Researcher: The target is calmodulin-lysine N-methyltransferase from Dinophyceae: MSRLFSEQRASLSKGAFAPGKAVIEMGCGQGLVSMVVFELFPELQRVVATDGCDEVLKSAACNLKANLGSESDSLVLAQLCWGDAEHIAGALALNGDSKYDVVLGADVTYLEEHDELVDTILALSHRATEVWITHEPRSRSIVGLEERLRREFRRVTTLTVQLTASEAGREEGCLIVGWHCIGKVNA

The starting design is a 68-residue minibinder: MRVSRRVVLVITLSEDDEDLVIEPEEIREMLLRFGVIDPDGTAVSYDAFRRRDDDGRPLLIVVVELVD

In silico complex, binder last:
Amino acid sequence: MSRLFSEQRASLSKGAFAPGKAVIEMGCGQGLVSMVVFELFPELQRVVATDGCDEVLKSAACNLKANLGSESDSLVLAQLCWGDAEHIAGALALNGDSKYDVVLGADVTYLEEHDELVDTILALSHRATEVWITHEPRSRSIVGLEERLRREFRRVTTLTVQLTASEAGREEGCLIVGWHCIGKVNA
Amino acid sequence: MRVSRRVVLVITLSEDDEDLVIEPEEIREMLLRFGVIDPDGTAVSYDAFRRRDDDGRPLLIVVVELVD
């Protein structure tokens, strides 16, 4: 449905993807989003792709090698179970014990751990961190997730696309694509 | 033949940011990053409204009409 970043053009403003900045992805799956970010913004200090499942990370490692030719010190894979204090500390250590400038979550809202997801985002974030979360429509409610994001960030943008001719066929006619959050309230 | 799409951004703001103005260029950048439009995609209109949600938090609602 939607992709977190377009692969066709790299003319976008860097903003929080500026030189020397650090990016972490939560629930990276095959690692595609992190690879695209790494290629679009080669001056980033660090891109960390994480997943809670070791088997998924092994698959992502294979994909990185196949698509980039070799592993880079600037694109790192790590295990991160949401809410796990040891994994969170490990993720921060990969960035010199500093919080991340960008936190990404592509298609991560179908899982049950919404409070753990937000807790982990907050633990990885500083006051200026930008959070990008994409949503794929499933049966799971996201109301609790939305309310937590709106409490924890000074600006929360919900992006919705209005469906034409009922292509997705549901009764709503509108489809949430994701959220962009800025300004962690409790730095 | 063109197909028009409508995209809605609902921006929940803190009271300190109630008067936020978001420029069309920033909106376009967000649409590109979410993959809603391609780099040659064109917005034909932007309409902005200020509201408050049920909890009294300021909202900036932007309705974007697109040509694919």
């Amino acid at each position: 449905m939607s992709r977190l970043f377009s692969e066709q053009r790299a003319s976008l403003s860097k903003g929080a993807f500026a030189p020397g900045k650090a990016v972490i992805e939560m629930g990276c799956g095959q690692g595609l989003v992190s690879m695209v970010v790494f290629e679009l913004f080669p001056e980033l200090q660090r891109v960390v792709a994480t997943d809670g499942c070791d088997e998924v990370l092994k698959s992502a490692a294979c994909n990185l090698k196949a698509n980039l030719g070799s592993e880079s010190d600037s694109l790192v894979l790590a295990q991160l179970c949401w809410g796990d204090a040891e994994h969170i500390a490990g993720a921060l250590a990969l960035n010199g014990d500093s919080k991340y400038d960008v936190v990404l979550g592509a298609d991560v809202t179908y899982l049950e751990e919404h409070d753990e997801l937000v807790d982990t985002i907050l633990a990885l974030s500083h006051r200026a961190t930008e959070v990008w979360i994409t949503h794929e429509p499933r049966s799971r409610s996201i109301v609790g997730l939305e309310e937590r994001l709106r409490r924890e960030f000074r600006r929360v943008t919900t992006l919705t696309v209005q469906l034409t001719a009922s292509e997705a066929g549901r009764e709503e006619g509108c489809l949430i694509v994701g959220w962009h959050c800025i300004g962690k309230v409790n730095a | 033949m063109r197909v028009s799409r409508r995209v809605v951004l609902v921006i929940t703001l803190s009271e300190d940011d109630e008067d936020l103005v978001i420029e069309p260029e920033e909106i376009r950048e967000m649409l590109l990053r979410f993959g809603v439009i391609d780099p040659d995609g064109t917005a034909v209109s932007y309409d902005a409204f200020r509201r408050r949600d049920d909890d009294g938090r300021p909202l900036l609602i932007v309705v974007v009409e697109l040509v694919d």

How does it sit?

Modeller: The structures here are computed, and each effect on binding is a model's judgement of the interface, with nothing measured. The binder's first strand pairs with a target strand, forming backbone hydrogen bonds from target Arg154 to Gln162. Its first helix lays Met30, Arg33 and Phe34 against the surface around target Trp132. Binder Asp16 and Glu26 form salt bridges with target Arg154 and Arg155, respectively.

Researcher: What does p.Met30Asn do in that helix?

Modeller: Predicted affinity falls sharply. Methionine rests against target Trp132, Thr157 and His180, whereas the asparagine candidate has no reliable placement. A short polar side chain probably covers this partly aromatic patch poorly. The starting design remains the current lead.

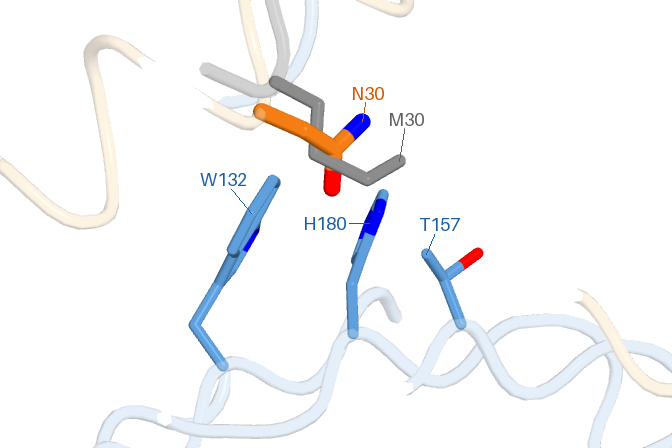
Binder p.Met30Asn, with the old side chain gray, the new one orange, and target Trp132, Thr157 and His180 blue. These views use one predicted model apiece and draw its polar contacts as dashes; a bond that most other predictions lack is treated as absent in the text.

Researcher: And p.Glu29Val/p.Arg33Asp, in the same helix?

Modeller: It comes out far behind in the prediction and is dropped. Both original residues hydrogen-bond to the backbone of target Ser13, and binder Arg33 also lies against target Phe5, Leu12 and Trp132. No convincing pose remains. Aspartate's charge may suit those greasy neighbours badly, but neither mutation is isolated.

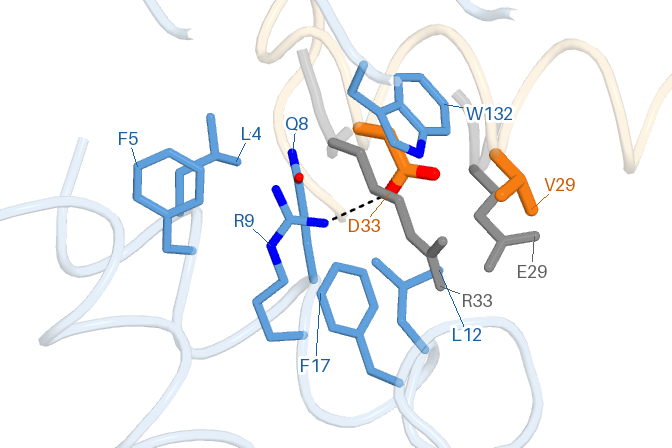
Binder p.Glu29Val/p.Arg33Asp near target Phe5, Leu12 and Trp132.

Researcher: What about p.Val8His/p.Glu29Gln/p.Arg33Leu, spanning strand and helix?

Modeller: It underperforms badly in silico, so the current lead stays. The binder sits differently: position 8 pairs with target Gln162 instead of Thr160, Gln29 meets target Phe41, and Leu33 only grazes target Phe17 and Val37. Any of the mutations could contribute to that shift.

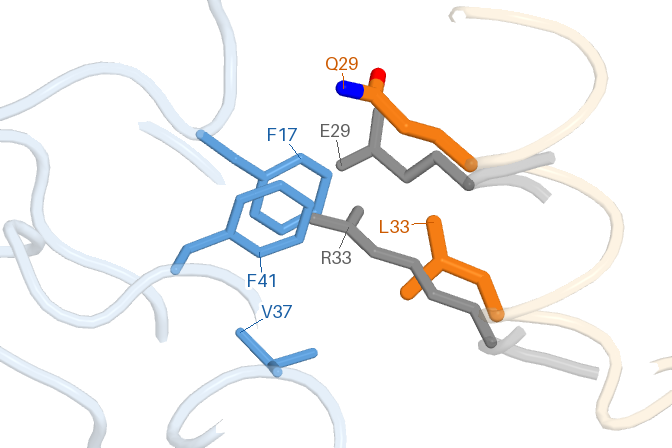
Binder p.Glu29Gln/p.Arg33Leu near target Phe17, Val37 and Phe41, with the old binder laid onto the new pose.

Researcher: How does p.Ile11Asn/p.Leu20Gln fare?

Modeller: Predicted binding is greatly reduced, and neither mutation is kept. Binder Ile11 on the strand and Leu20 in a loop both touch target Arg155, with Ile11 also reaching target Thr157. The candidate cannot be placed reliably, perhaps because it loses nonpolar cover for the arginine's stem, or because asparagine favors strands less.

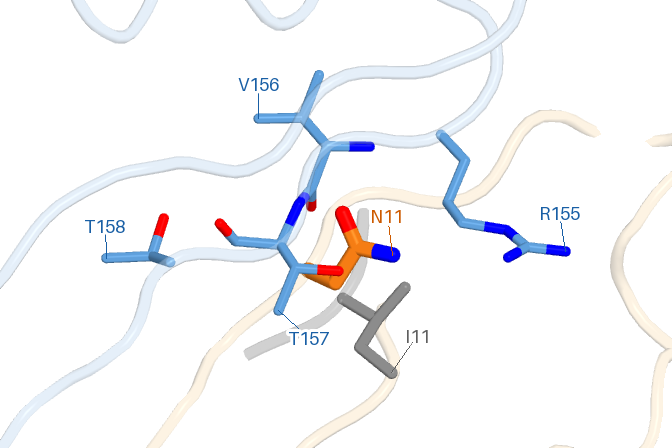
Binder p.Ile11Asn laid onto the earlier pose, beside target Arg155 and Thr157.

Researcher: What happens with p.Asp17Glu, in the loop after the strand?

Modeller: Predicted affinity rises, making this the current lead. Aspartate only brushes target Arg154, while glutamate forms a salt bridge with target Arg155. The extra methylene plausibly brings the same charge within reach of a partner.

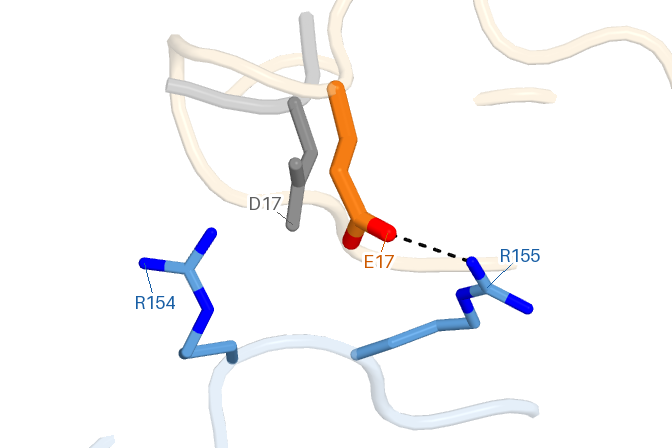
Binder p.Asp17Glu beside target Arg154 and Arg155.

Researcher: And p.Thr12Arg, on the strand?

Modeller: Predicted affinity decreases steeply, so threonine stays. Its backbone pairs with target Val156, but with arginine no dependable pose emerges. A long positive side chain may be repelled by nearby target Arg150, and threonine's strand-favoring branched shape is also lost.

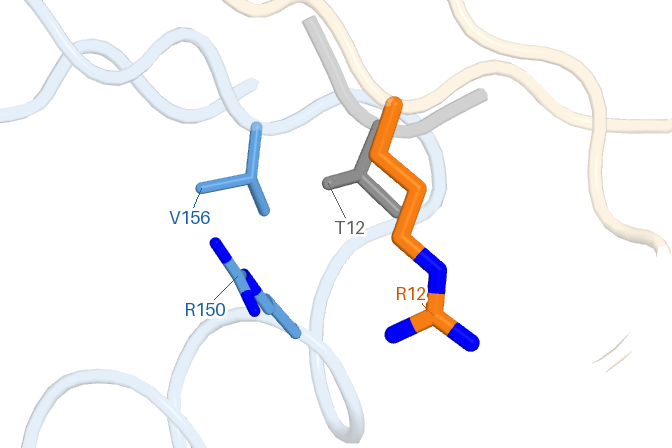
Binder p.Thr12Arg beside target Arg150 and Val156.

Researcher: What comes of p.Val8Thr/p.Leu20Phe?

Modeller: The pair outperforms the current lead in silico and is carried forward. Binder Thr8 keeps the backbone bond to target Thr160, and Phe20 still leans on target Arg155, where a ring may suit the arginine's flat charged group. Binder Glu17 gains a salt bridge to target Arg154, although some contacts elsewhere fade. Neither mutation can take sole credit.

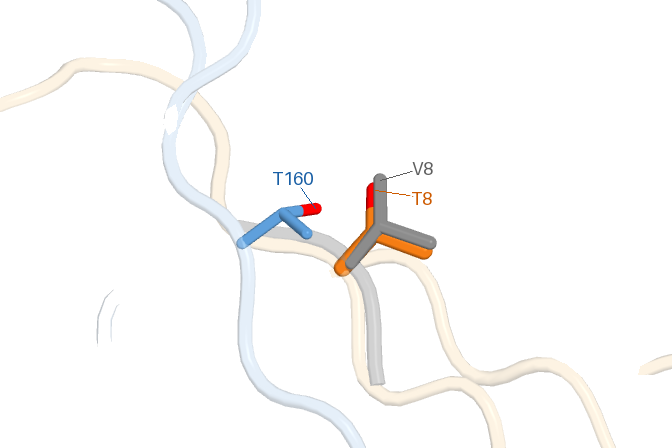
Binder p.Val8Thr beside target Thr160.

Researcher: Back in the helix, what about p.Glu29Asp/p.Leu32Val/p.Arg33Asn?

Modeller: Predicted binding is essentially unchanged, and the current lead stands. Position 29 goes from touching target Leu12 to skimming Ser13, and position 32 trades a hydrogen bond with target Gln8 for contact with Ser11. Binder Asn33 retains only target Trp132, so arginine's wider reach appears dispensable here.

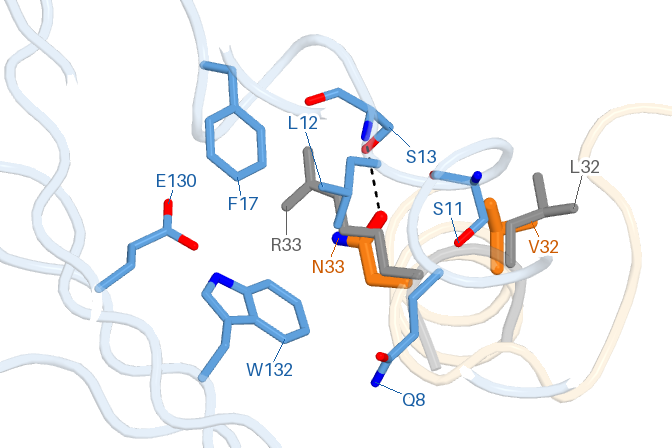
Binder p.Leu32Val/p.Arg33Asn near target Gln8, Ser11 and Trp132.

Researcher: What does p.Val10Thr do on the strand?

Modeller: It falls far behind in the prediction and is discarded. Valine's backbone pairs with target Thr158, whereas threonine bonds to target Asn67 in a different pose. The side chains are similar in shape, so the added hydroxyl may upset the binder's own packing, though the contacts do not establish that.

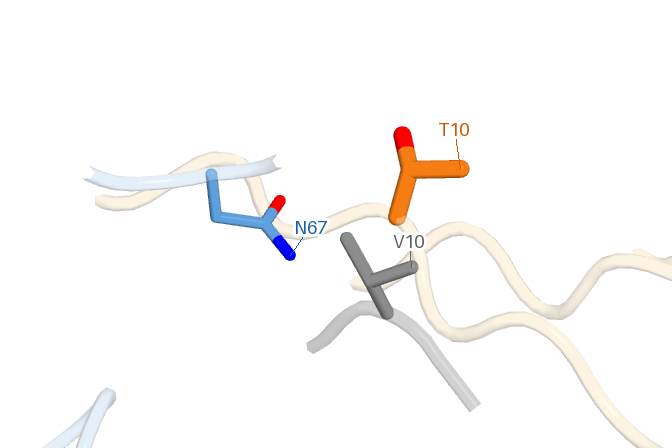
Binder p.Val10Thr near target Asn67, with the old binder laid onto the new pose.

Researcher: And p.Met30Ile/p.Leu31Ile/p.Asp38Glu?

Modeller: Predicted binding is much reduced, and none is kept. In the current lead, Met30 covers the patch at target Trp132, Leu31 grazes target Leu159, and loop residue Asp38 sits near the like charge of target Glu7. The candidate has no trustworthy pose. Adjacent isoleucines, branching close to the backbone, might strain the helix.

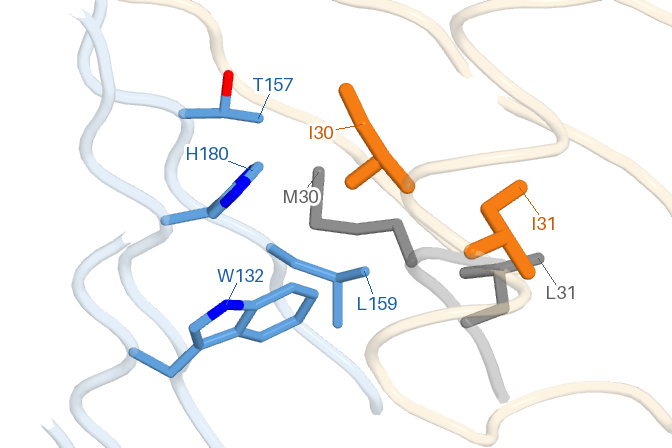
Binder p.Met30Ile/p.Leu31Ile near target Trp132, Leu159 and His180.

Researcher: How about p.Ile11Ser/p.Asp16Glu/p.Phe20Tyr?

Modeller: It comes out about level in the prediction and is not adopted. Binder Ser11 replaces packing with a hydrogen bond to target Thr157, and Tyr20 stays against target Arg155. Binder positions 16 and 17 lose their salt bridges to target Arg154. Gains may offset losses, but position 11 evidently can be polar in this company.

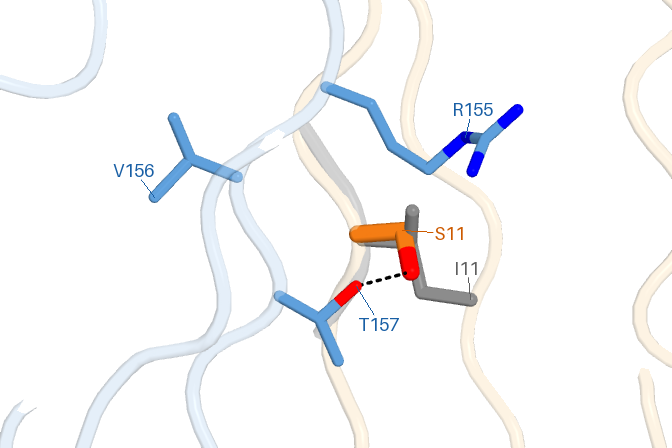
Binder p.Ile11Ser beside target Arg155, Val156 and Thr157.

Researcher: What follows from p.Val10Thr/p.Thr12Ala?

Modeller: Predicted affinity falls a long way, leaving the current lead in place. These strand positions pair with target Thr158 and Val156, and binder Thr12 also touches target Arg150. After mutation, the placement is uncertain. Since p.Val10Thr alone does similar damage, alanine's part is unclear.

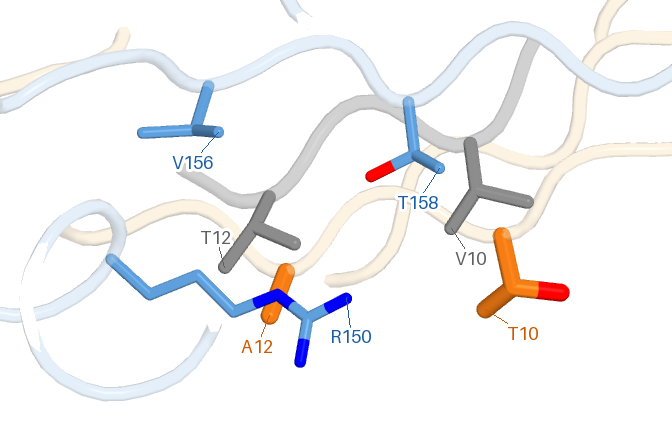
Binder p.Val10Thr/p.Thr12Ala laid onto the earlier pose, beside target Arg150, Val156 and Thr158.

Researcher: And p.Glu29Asp/p.Met30Leu?

Modeller: Predicted affinity holds roughly steady, so nothing is carried forward. Binder Asp29 gives up target Leu12 and scarcely reaches Ser13. Leucine loses target Thr157 but keeps Trp132 and His180, suggesting that another helix-friendly hydrophobic residue can do methionine's job.

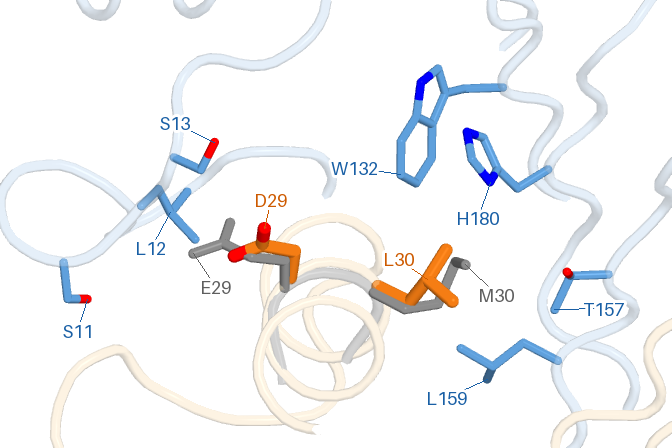
Binder p.Glu29Asp/p.Met30Leu near target Ser13, Trp132 and His180.

Researcher: What about p.Arg2Tyr/p.Leu13Glu/p.Leu32Val?

Modeller: This candidate underperforms heavily in silico and is set aside. Position 2 has no lasting target contact either way, and Val32 touches target Leu12 instead of bonding to Gln8. On the strand, Leu13 rests on target Arg155, while Glu13 forms salt bridges with both Arg154 and Arg155. Meanwhile, binder Asp16 and Glu17 lose their bridges to target Arg154. The acids may be competing for partners, though that is not isolated.

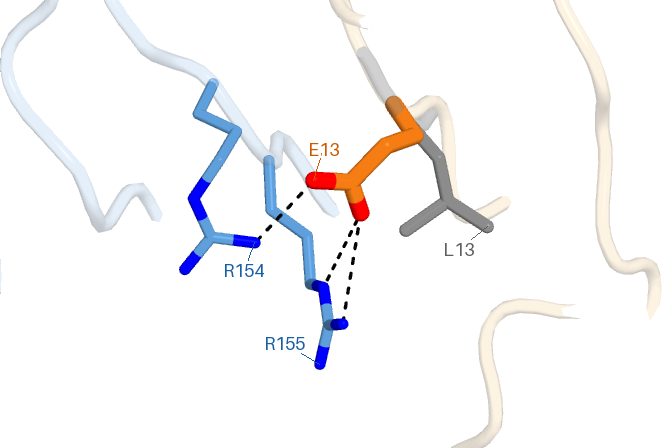
Binder p.Leu13Glu beside target Arg154 and Arg155.

Researcher: How does p.Glu29Asp/p.Arg33Asn compare?

Modeller: Predicted binding is about the same, and the current lead is retained. Binder Asp29 loses steady contact with the target. Asparagine gives up arginine's hydrogen bonds but still meets target Phe5 and Trp132, which may be enough.

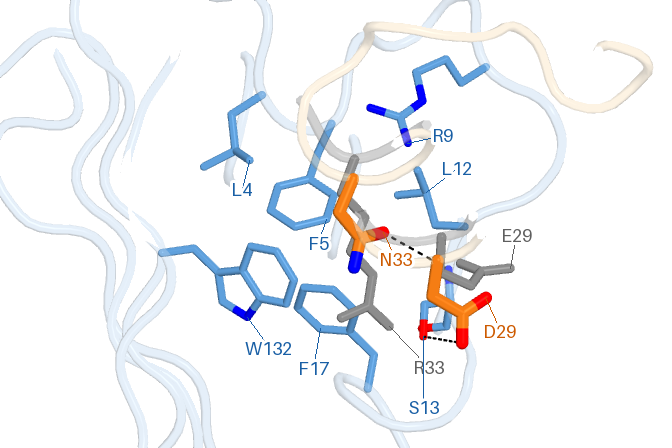
Binder p.Glu29Asp/p.Arg33Asn near target Phe5, Ser13 and Trp132.

Researcher: And p.Ser4Arg/p.Ser14Ala/p.Leu31Met?

Modeller: Predicted binding is improved, and this becomes the current lead. On the strand, Arg4 just reaches target Thr164, where serine had no stable contact. Loop residue Ala14 keeps serine's backbone bond and packing with target Arg154, and helix residue Met31 loses a glancing contact with target Leu159. Elsewhere, binder Glu29 gains a hydrogen bond to target Ser13, and Val36 meets target Val177. These small shifts do not clearly explain the gain.

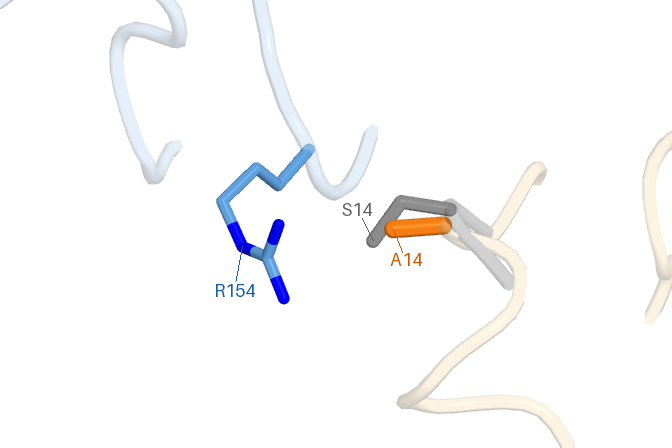
Binder p.Ser14Ala beside target Arg154.

Researcher: What does p.Thr12Ala/p.Glu29Asp/p.Arg33Asn do?

Modeller: Predicted affinity decreases greatly, and the candidate is dropped. The pose changes: position 12 leaves target Arg150 and Val156 for Asn63, while positions 29 and 33 move to target Ser2 and Leu159. The helix pair is neutral on the previous lead, so suspicion falls on alanine weakening the strand, without proof.

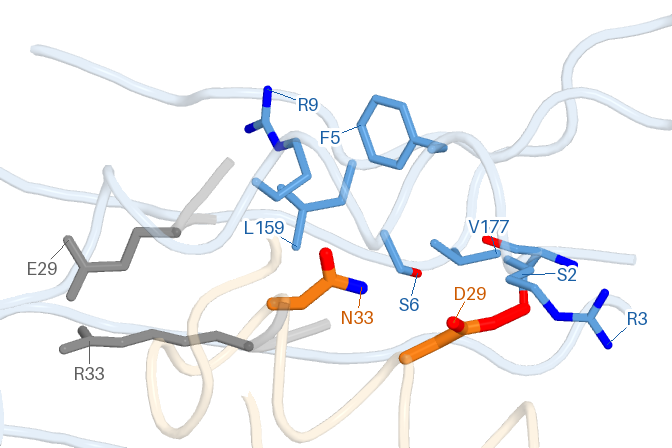
Binder p.Glu29Asp/p.Arg33Asn near target Ser2, Phe5 and Leu159.

Researcher: And p.Arg33Asn alone?

Modeller: It roughly ties in silico, so arginine stays. Asparagine keeps the backbone bond to target Phe5 and contact with Trp132, exchanging target Leu12, Ser13 and Phe17 for Arg9. The new hydrogen bond there may compensate for the shorter reach.

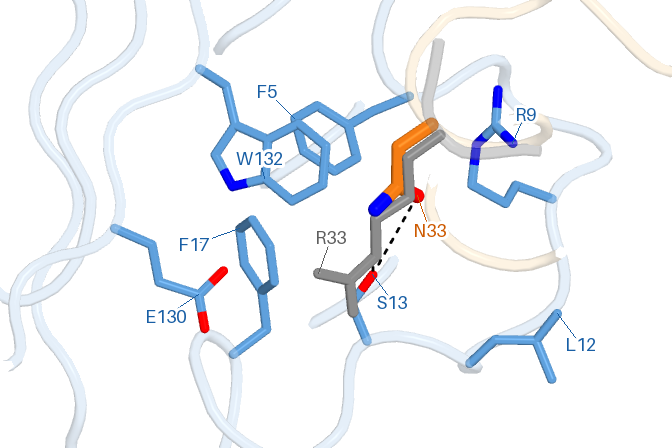
Binder p.Arg33Asn near target Phe5, Arg9 and Trp132.

Researcher: Which design is best overall?

Modeller: The one carrying p.Ser4Arg/p.Val8Thr/p.Ser14Ala/p.Asp17Glu/p.Leu20Phe/p.Leu31Met comes out far ahead of the start in the prediction, with a confidently modelled interface. Its sequence is: MRVRRRVTLVITLAEDEEDFVIEPEEIREMMLRFGVIDPDGTAVSYDAFRRRDDDGRPLLIVVVELVD

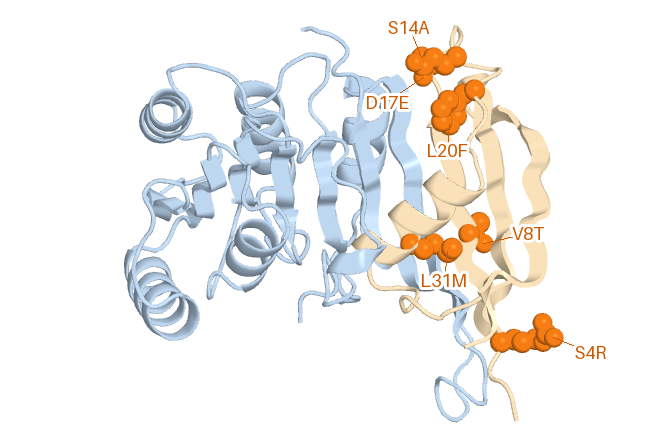
The final complex, with the target pale blue, the binder pale orange and side chains that differ from the start as orange spheres.

Researcher: What does this target want from a binder?

Modeller: The predictions favor backbone pairing through binder positions 6, 8, 10, 12 and 14, along target Arg154 to Gln162. Side chains matter even there: threonine is accepted at 8, but position 10 prefers valine, and 12 does best as threonine. Around target Arg154 and Arg155, they favor loop acids, particularly binder Glu17, alongside Leu13 and possibly an aromatic ring at 20.

On the helix, they favor methionine or leucine at 30 against target Trp132 and His180, and accept arginine or asparagine at 33. Binder Phe34 nestles among target Trp132, Leu159 and Trp179, though no candidate tests it. The predictions argue against asparagine at 30, threonine at 10 and arginine at 12. Less certainly, because these come with other mutations, they also discourage asparagine at 11, alanine at 12, isoleucine at 30, and an acid at 13 or 33.